Swaps in a minibinder against KaiB

A leucine in a loop of the circadian clock protein KaiB sat at the centre of the site covered by this 92-residue minibinder, within reach of two binder helices. The site also took in a short strand and a nonpolar patch around a phenylalanine. All structures and effects on binding described here were computed, and none was measured.

Target sequence: MTADALSLRLYVAGDGPNSREAIANLEAIRRDYLAVPCEVEIIDVFETPQRALEEGVLLTPMLVVERAGSREMIVGSLSEPGRVLARIGLGRGAGP

Starting binder sequence: MKGLNKKEREFAYLALRIFMKVLQAVIEKYKEQNLTVDEFFDLLNVSLYAYFQIALNKVEDEDLKERFALIAKEITEEGVEEAKENKDEILA

Co-folded model of the target and the binder:
Amino acid sequence: MTADALSLRLYVAGDGPNSREAIANLEAIRRDYLAVPCEVEIIDVFETPQRALEEGVLLTPMLVVERAGSREMIVGSLSEPGRVLARIGLGRGAGP
Amino acid sequence: MKGLNKKEREFAYLALRIFMKVLQAVIEKYKEQNLTVDEFFDLLNVSLYAYFQIALNKVEDEDLKERFALIAKEITEEGVEEAKENKDEILA
């Protein structure tokens, strides 16, 4: 079942260059490529470290992609949208 | 750890555990996502900084916090340099 809502949680560490780049790239991916309903949340591990611990997030930046009970964890700045979309099953770039 | 009191030794052990856990996680992602070597070390450094800062933010005594920060910095620098020297083995 791939029709369930898409959940995107981006864990960052403060406002360093890697954090700013990952946030900007995720925003661009959401704006330009994600036509399906999705929940998007930015989590700063300095503000809420318990959430990172509970989800097993040890690396930042980290995008946690959750859909239909499956979970993918993508590290890094998200600088290549096609690679991100391929890992979340939206590699065609279009959807209803 | 030479020259460290009991609290500093306990923090040093915590810092080493954080280093090893983060290193293992980056190694796993290196293989899974086909990271470059440069991406591997950037991710390692950023993630260590983040989790050491989380640990340091729990320390209320500012003098102790400063000493702990030096320990974390030393462990990071030495551990990252060792990983660079042994990258072929650890990334195999």
């Amino acid at each position: 079942m791939t029709a369930d809502a898409l959940s995107l949680r981006l864990y960052v560490a403060g406002d360093g260059p890697n954090s700013r780049e990952a946030i900007a790239n995720l925003e661009a991916i959401r704006r330009d490529y994600l036509a399906v309903p999705c929940e998007v949340e930015i989590i700063d591990v300095f503000e809420t470290p318990q959430r990172a611990l509970e989800e097993g997030v040890l690396l930042t930046p980290m995008l946690v992609v959750e859909r239909a009970g499956s979970r993918e964890m993508i590290v890094g700045s998200l600088s290549e949208p096609g690679r991100v979309l391929a890992r979340i099953g939206l590699g065609r770039g279009a959807g209803p | 750890m030479k020259g460290l009191n009991k609290k500093e030794r306990e923090f040093a052990y915590l810092a080493l555990r954080i280093f090893m856990k983060v290193l293992q996680a980056v190694i796993e992602k290196y293989k899974e996502q086909n990271l470059t070597v440069d991406e591997f070390f950037d991710l390692l450094n950023v993630s260590l900084y983040a989790y050491f800062q989380i640990a340091l933010n729990k320390v209320e005594d500012e003098d102790l916090k400063e000493r702990f920060a030096l320990i974390a910095k030393e462990i990071t620098e030495e551990g990252v340099e060792e990983a660079k020297e042994n990258k072929d083995e650890i990334l195999a």

That central residue was target Leu59. The binder's first helix lay against it, its neighbour Leu58 and the strand from Met73 to Val75, while the second helix ran from target Asn18 past Thr60 to the patch of Val45, Phe46 and Pro49. Each trial made one swap in the template, meaning the best design up to that point, and was compared with it.

Trial 1 was Val26Ala, in the first helix, where the valine rested against target Leu59. The variant outperformed the starting design in silico by a wide margin and became the template. The alanine only grazed Leu59, while binder Val46 gained a contact with target Asn18. The branched valine may have crowded the leucine, so that trimming it let the second helix settle better.

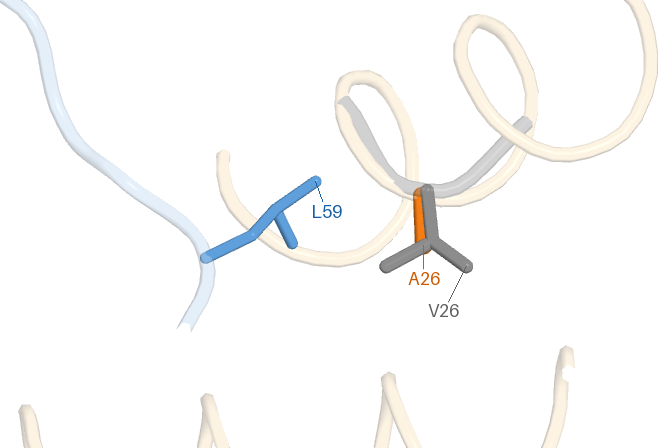
Val26Ala beside target Leu59, with the old side chain in gray, the new one in orange and the target in blue. The close-ups each come from a single predicted structure, whose polar contacts are dashed; the description keeps to bonds found in a majority of the models.

Trial 2, Asn34Lys, changed a binder loop residue that had no lasting contact with KaiB. Predicted affinity was about the same, and the template was kept. The lysine brushed target Arg83, probably too lightly for the like charges to matter.

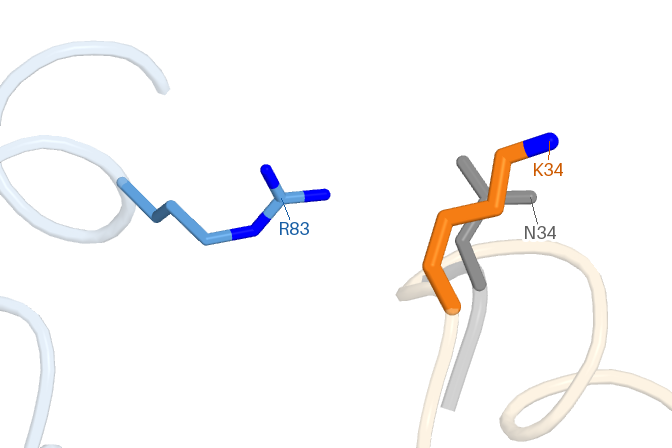
Asn34Lys, shown with target Arg83.

In trial 3, Glu32Met replaced a first-helix glutamate that lay near another negative side chain, target Glu72. The swap was expected to reduce affinity sharply. The variant could not be placed on KaiB with any certainty, so there were no new contacts to interpret. In the starting design the glutamate had formed a salt bridge with target Arg87, which suggests that its charge suited the surroundings despite the apparent repulsion.

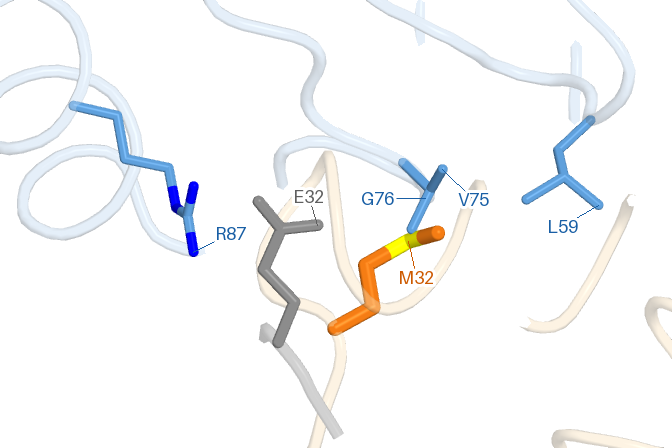
Glu32Met laid onto the template's pose, with target Leu59, Val75, Gly76 and Arg87.

Trial 4 introduced Val22Asp in the first helix, at a valine in glancing contact with target Leu58 and Leu59. Predicted affinity was far lower. No reliable binding arrangement emerged. A carboxylate is costly to strip of water, and the two leucines presumably offered nothing in return, though the swap may also have weakened the helix.

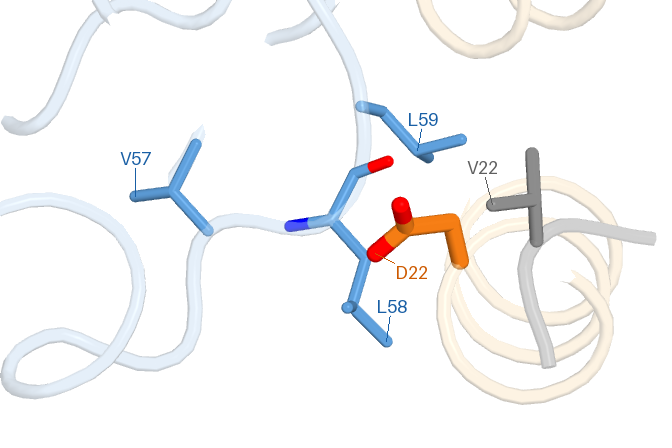
Val22Asp superimposed on the template's pose, near target Val57, Leu58 and Leu59.

Ile54Trp, in trial 5, enlarged a second-helix residue that nestled against target Val45, Phe46 and Pro49. This variant was expected to be a much weaker binder. The tryptophan kept Pro49 and reached target Leu53 but gave up Val45 and Phe46, and binder Asp42 lost its hydrogen bond to target Asn18. The broad, rigid ring probably fitted the patch poorly and disturbed contacts further along the helix.

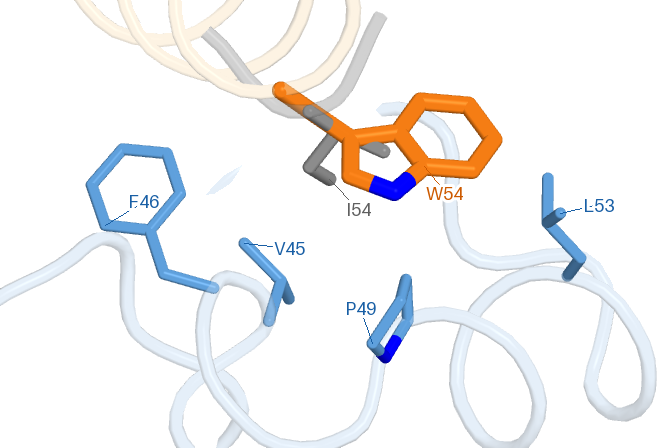
Ile54Trp among target Val45, Phe46, Pro49 and Leu53.

Trial 6 was Leu35Lys, at a binder loop leucine that just reached target Val75. It underperformed the template in silico. The lysine lay against Val75 and hydrogen-bonded to its backbone, but binder Gln33 lost both its packing against that valine and its backbone hydrogen bond to target Arg83. The new contacts seem to have displaced more useful ones.

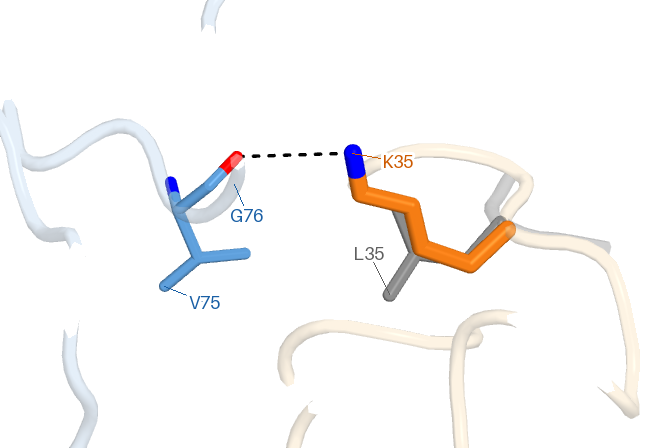
Leu35Lys next to target Val75 and Gly76.

In trial 7, Ser47Ile replaced a second-helix serine that touched target Leu59 and hydrogen-bonded to the backbone of target Thr60. The swap was predicted to be harmful. The binder adopted a different pose, in which the isoleucine had no consistent partner. Isoleucine is bulkier than serine and lacks its hydroxyl, so it probably could neither fit so close to the target loop nor satisfy the backbone there.

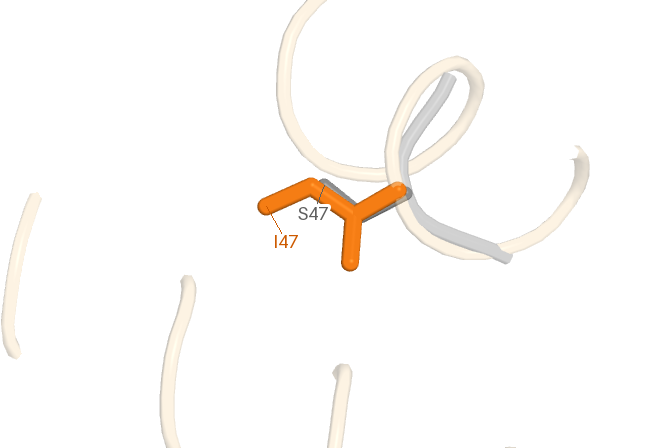
Ser47Ile with the old binder laid onto the new pose, where no target residue is close enough to draw.

Trial 8, Asp42Glu, lengthened the second-helix side chain that hydrogen-bonded to target Asn18. It was predicted to be harmless but of no benefit, and was not carried forward. The glutamate only skimmed Asn18, while binder Glu32 came to rest against target Arg87. Either the gain offset the loss, or the original hydrogen bond contributed little.

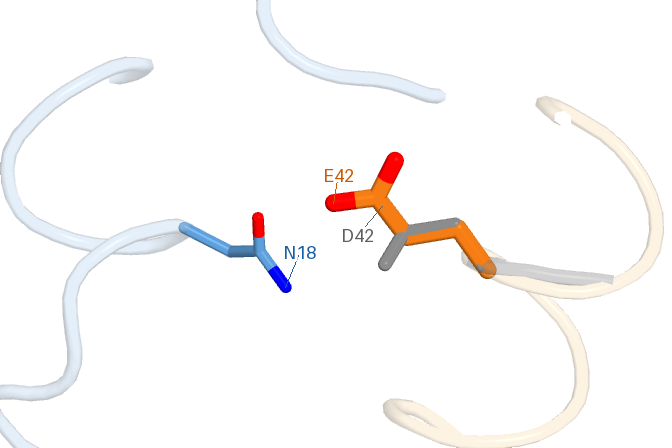
Asp42Glu beside target Asn18.

Trial 9 made the swap Val46Ala in the second helix, where the valine leaned on target Asn18. Predicted affinity was lower than the template's. The alanine made only faint contact with target Thr60, and the hydrogen bond from binder Asp42 to Asn18 disappeared too. The valine's bulk likely filled space beside the asparagine and steadied this stretch of the interface.

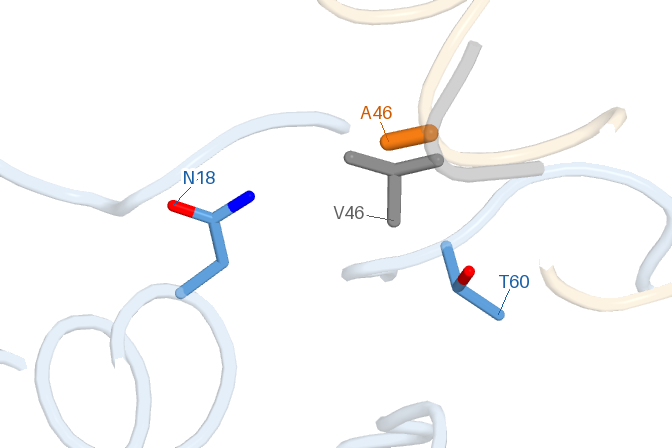
Val46Ala with target Asn18 and Thr60.

Ala26Asp, in trial 10, put a charge in place of the first-helix alanine that lightly touched target Leu59. The variant performed about as well as the template in silico and was not adopted. It sat differently on KaiB, with the aspartate making no sustained contact. The rearrangement may have spared the charge from burial against the leucine, but the contacts do not explain why the new pose fared equally well.

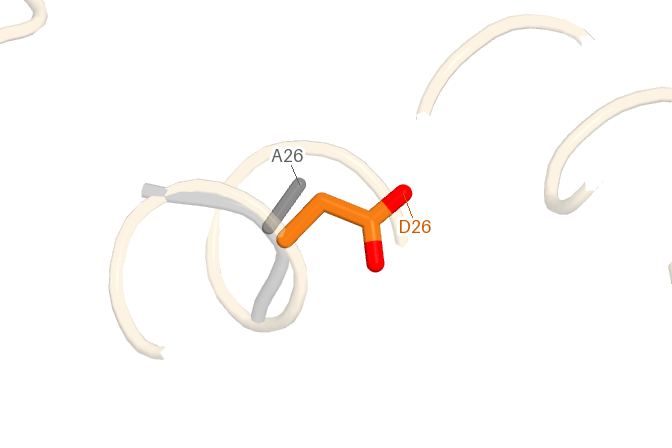
Ala26Asp with the old binder overlaid on the new pose and no target residue near enough to show.

Trial 11 was Glu32Tyr, at the first-helix glutamate close to target Glu72. The variant was expected to be a weaker binder. Its pose changed, and the tyrosine found no stable contact. Since methionine had also lost ground here, the likeliest common cause was removal of the negative charge, which may have balanced binder Lys29 and target Arg87.

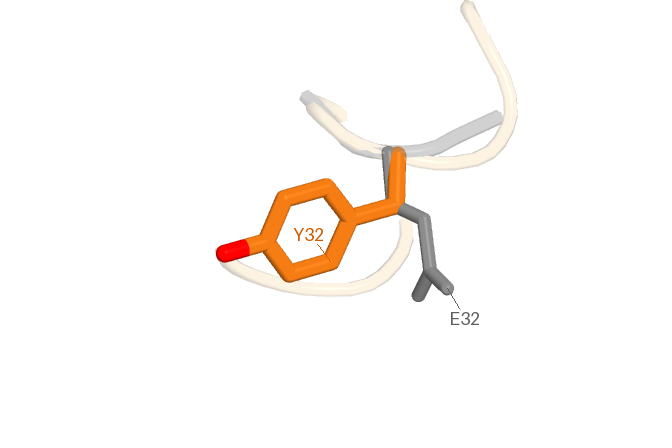
Glu32Tyr with the old binder fitted to the new pose, too far from any target residue for one to be drawn.

In trial 12, Ala50Glu changed a second-helix alanine that sat against target Phe46. The swap was predicted to be very harmful. No trustworthy model of the complex resulted. Judging from the template, a methyl group suited the close approach to the aromatic ring, whereas a long, charged side chain probably lacked both room and water.

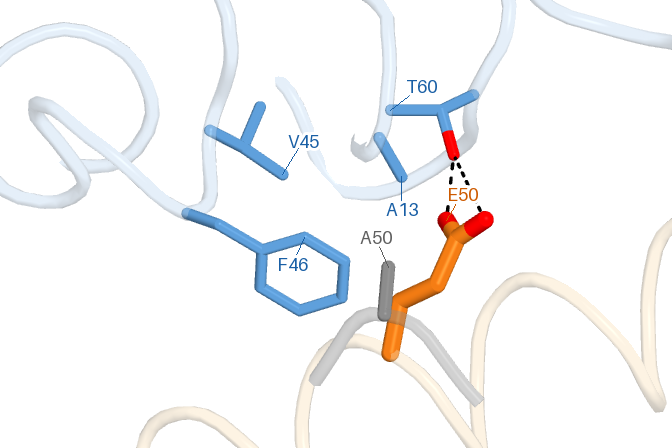
Ala50Glu with target Ala13, Val45, Phe46 and Thr60.

Trial 13, Leu43Phe, replaced a second-helix leucine in contact with target Leu59 and Val75. Predicted affinity hardly moved, and the template stayed. The binder nevertheless took up another pose, leaving the phenylalanine without a regular partner on KaiB. The ring may have been too large for the leucine's place, although the contacts leave the even outcome unexplained.

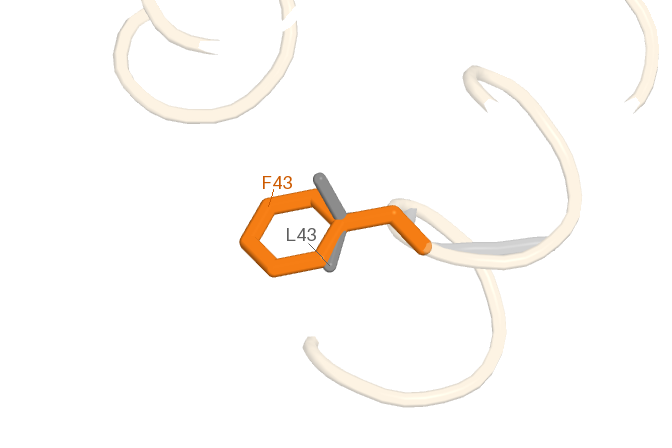
Leu43Phe with the old binder placed on the new pose and no target residue within drawing range.

Trial 14 introduced Tyr51Gln in the second helix, where the tyrosine lay against target Leu58 and hydrogen-bonded to the backbone of target Val57. The swap was expected to enhance affinity, and the variant became the template, with Val26Ala retained. The glutamine kept the Leu58 contact without the hydrogen bond, and binder Ala25 lost its own contact with Leu58. These losses do not account for the gain. Possibly a slimmer, more flexible side chain was easier to accommodate beside the target loop.

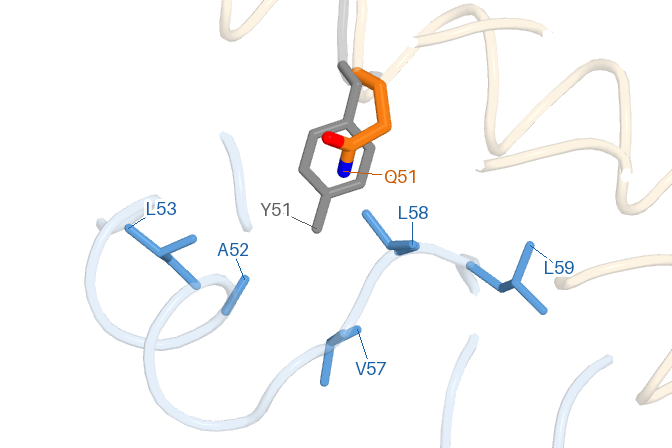
Tyr51Gln near target Ala52, Leu53, Val57, Leu58 and Leu59.

Glu39Trp, in trial 15, altered a second-helix residue with no persistent target contact. It greatly underperformed the new template in silico. The tryptophan made no lasting contact either, but the pose shifted and binder Ile54 lost its hold on target Phe46. The effect was presumably indirect, with the added bulk or the missing charge tilting the helix away from the nonpolar patch.

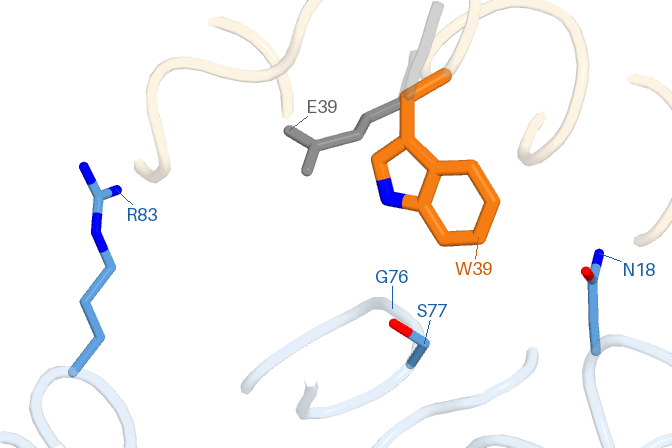
Glu39Trp with target Asn18, Gly76, Ser77 and Arg83.

Trial 16 was Ala25Met, at a first-helix alanine resting on target Leu59. Predicted affinity was essentially unchanged, so the alanine stayed. The methionine reached both Leu58 and Leu59 of the target, and binder Lys21 also gained a contact with Leu58. There appeared to be room for a longer nonpolar side chain, but the cost of ordering it may have cancelled the extra packing.

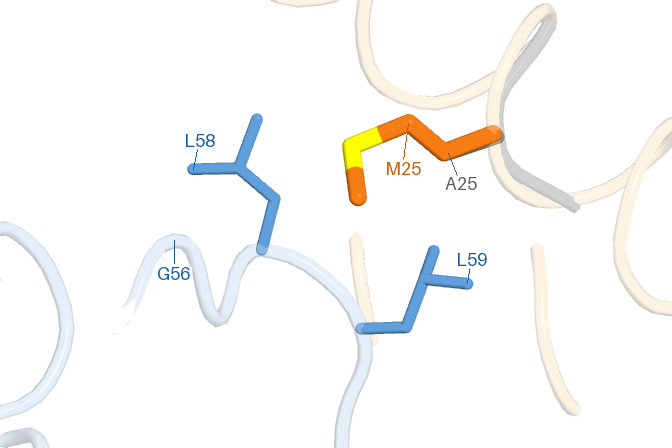
Ala25Met alongside target Gly56, Leu58 and Leu59.

In trial 17, Lys29Val replaced a first-helix lysine that stretched across target Leu59, Met73 and Val75, hydrogen-bonded to the Met73 backbone and lay near the like charge of target Arg87. Predicted affinity was much lower. The binder moved to a different pose, in which the valine had no steady partner. Valine was probably too short to span the loop and strand, and it had no amino group to offer the backbone.

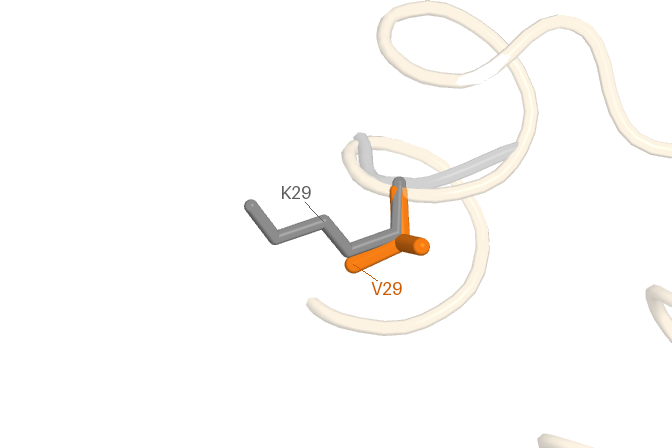
Lys29Val with the old binder aligned to the new pose, where no target residue lies close enough to appear.

The best design overall carried Val26Ala and Tyr51Gln. It was expected to be a much stronger binder than the starting design, and its interface was modelled with confidence.

Final binder sequence: MKGLNKKEREFAYLALRIFMKVLQAAIEKYKEQNLTVDEFFDLLNVSLYAQFQIALNKVEDEDLKERFALIAKEITEEGVEEAKENKDEILA

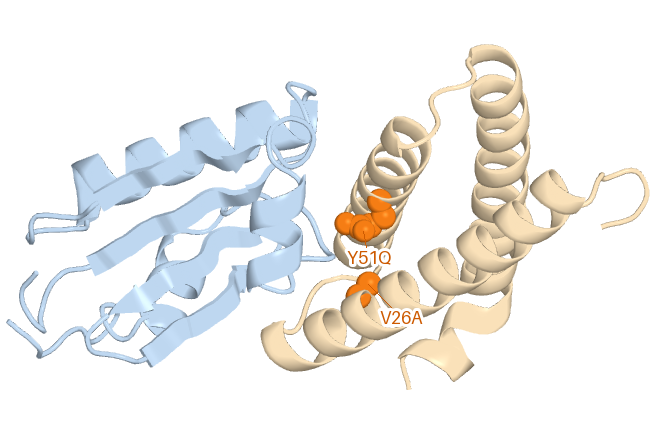
The whole final complex, with KaiB in pale blue, the binder in pale orange and the changed side chains, Ala26 and Gln51, as orange spheres.

Taken together, the predictions favored a binder that surrounded target Leu59 without crowding it. Binder Ala25, Lys29, Leu43 and Ser47 supplied those contacts, and alanine did far better than valine at position 26. Polar groups aimed at the target backbone appeared to fix the pose: the long Lys29 bonded to Met73 and the small Ser47 to Thr60, as did the untested Gln33 to Val75. On the second helix, the predictions preferred valine to alanine at 46 beside target Asn18, a small uncharged residue at 50 against target Phe46, glutamine to tyrosine at 51 beside target Leu58, and a medium-sized aliphatic residue at 54 on the nonpolar patch. Binder Tyr49 and Gln53 also lined Phe46 but were never varied.

The predictions disfavored acidic residues at binder positions 22 and 50, which faced nonpolar target side chains, along with lysine at 35 and tryptophan at 39 or 54. They also favored keeping binder Lys29 and Glu32, even though each lay near a like charge on KaiB. Added bulk never clearly raised predicted affinity, and both retained swaps made a side chain smaller, but shortening Lys29 or Val46 removed contacts that the modelled interface seemed to need.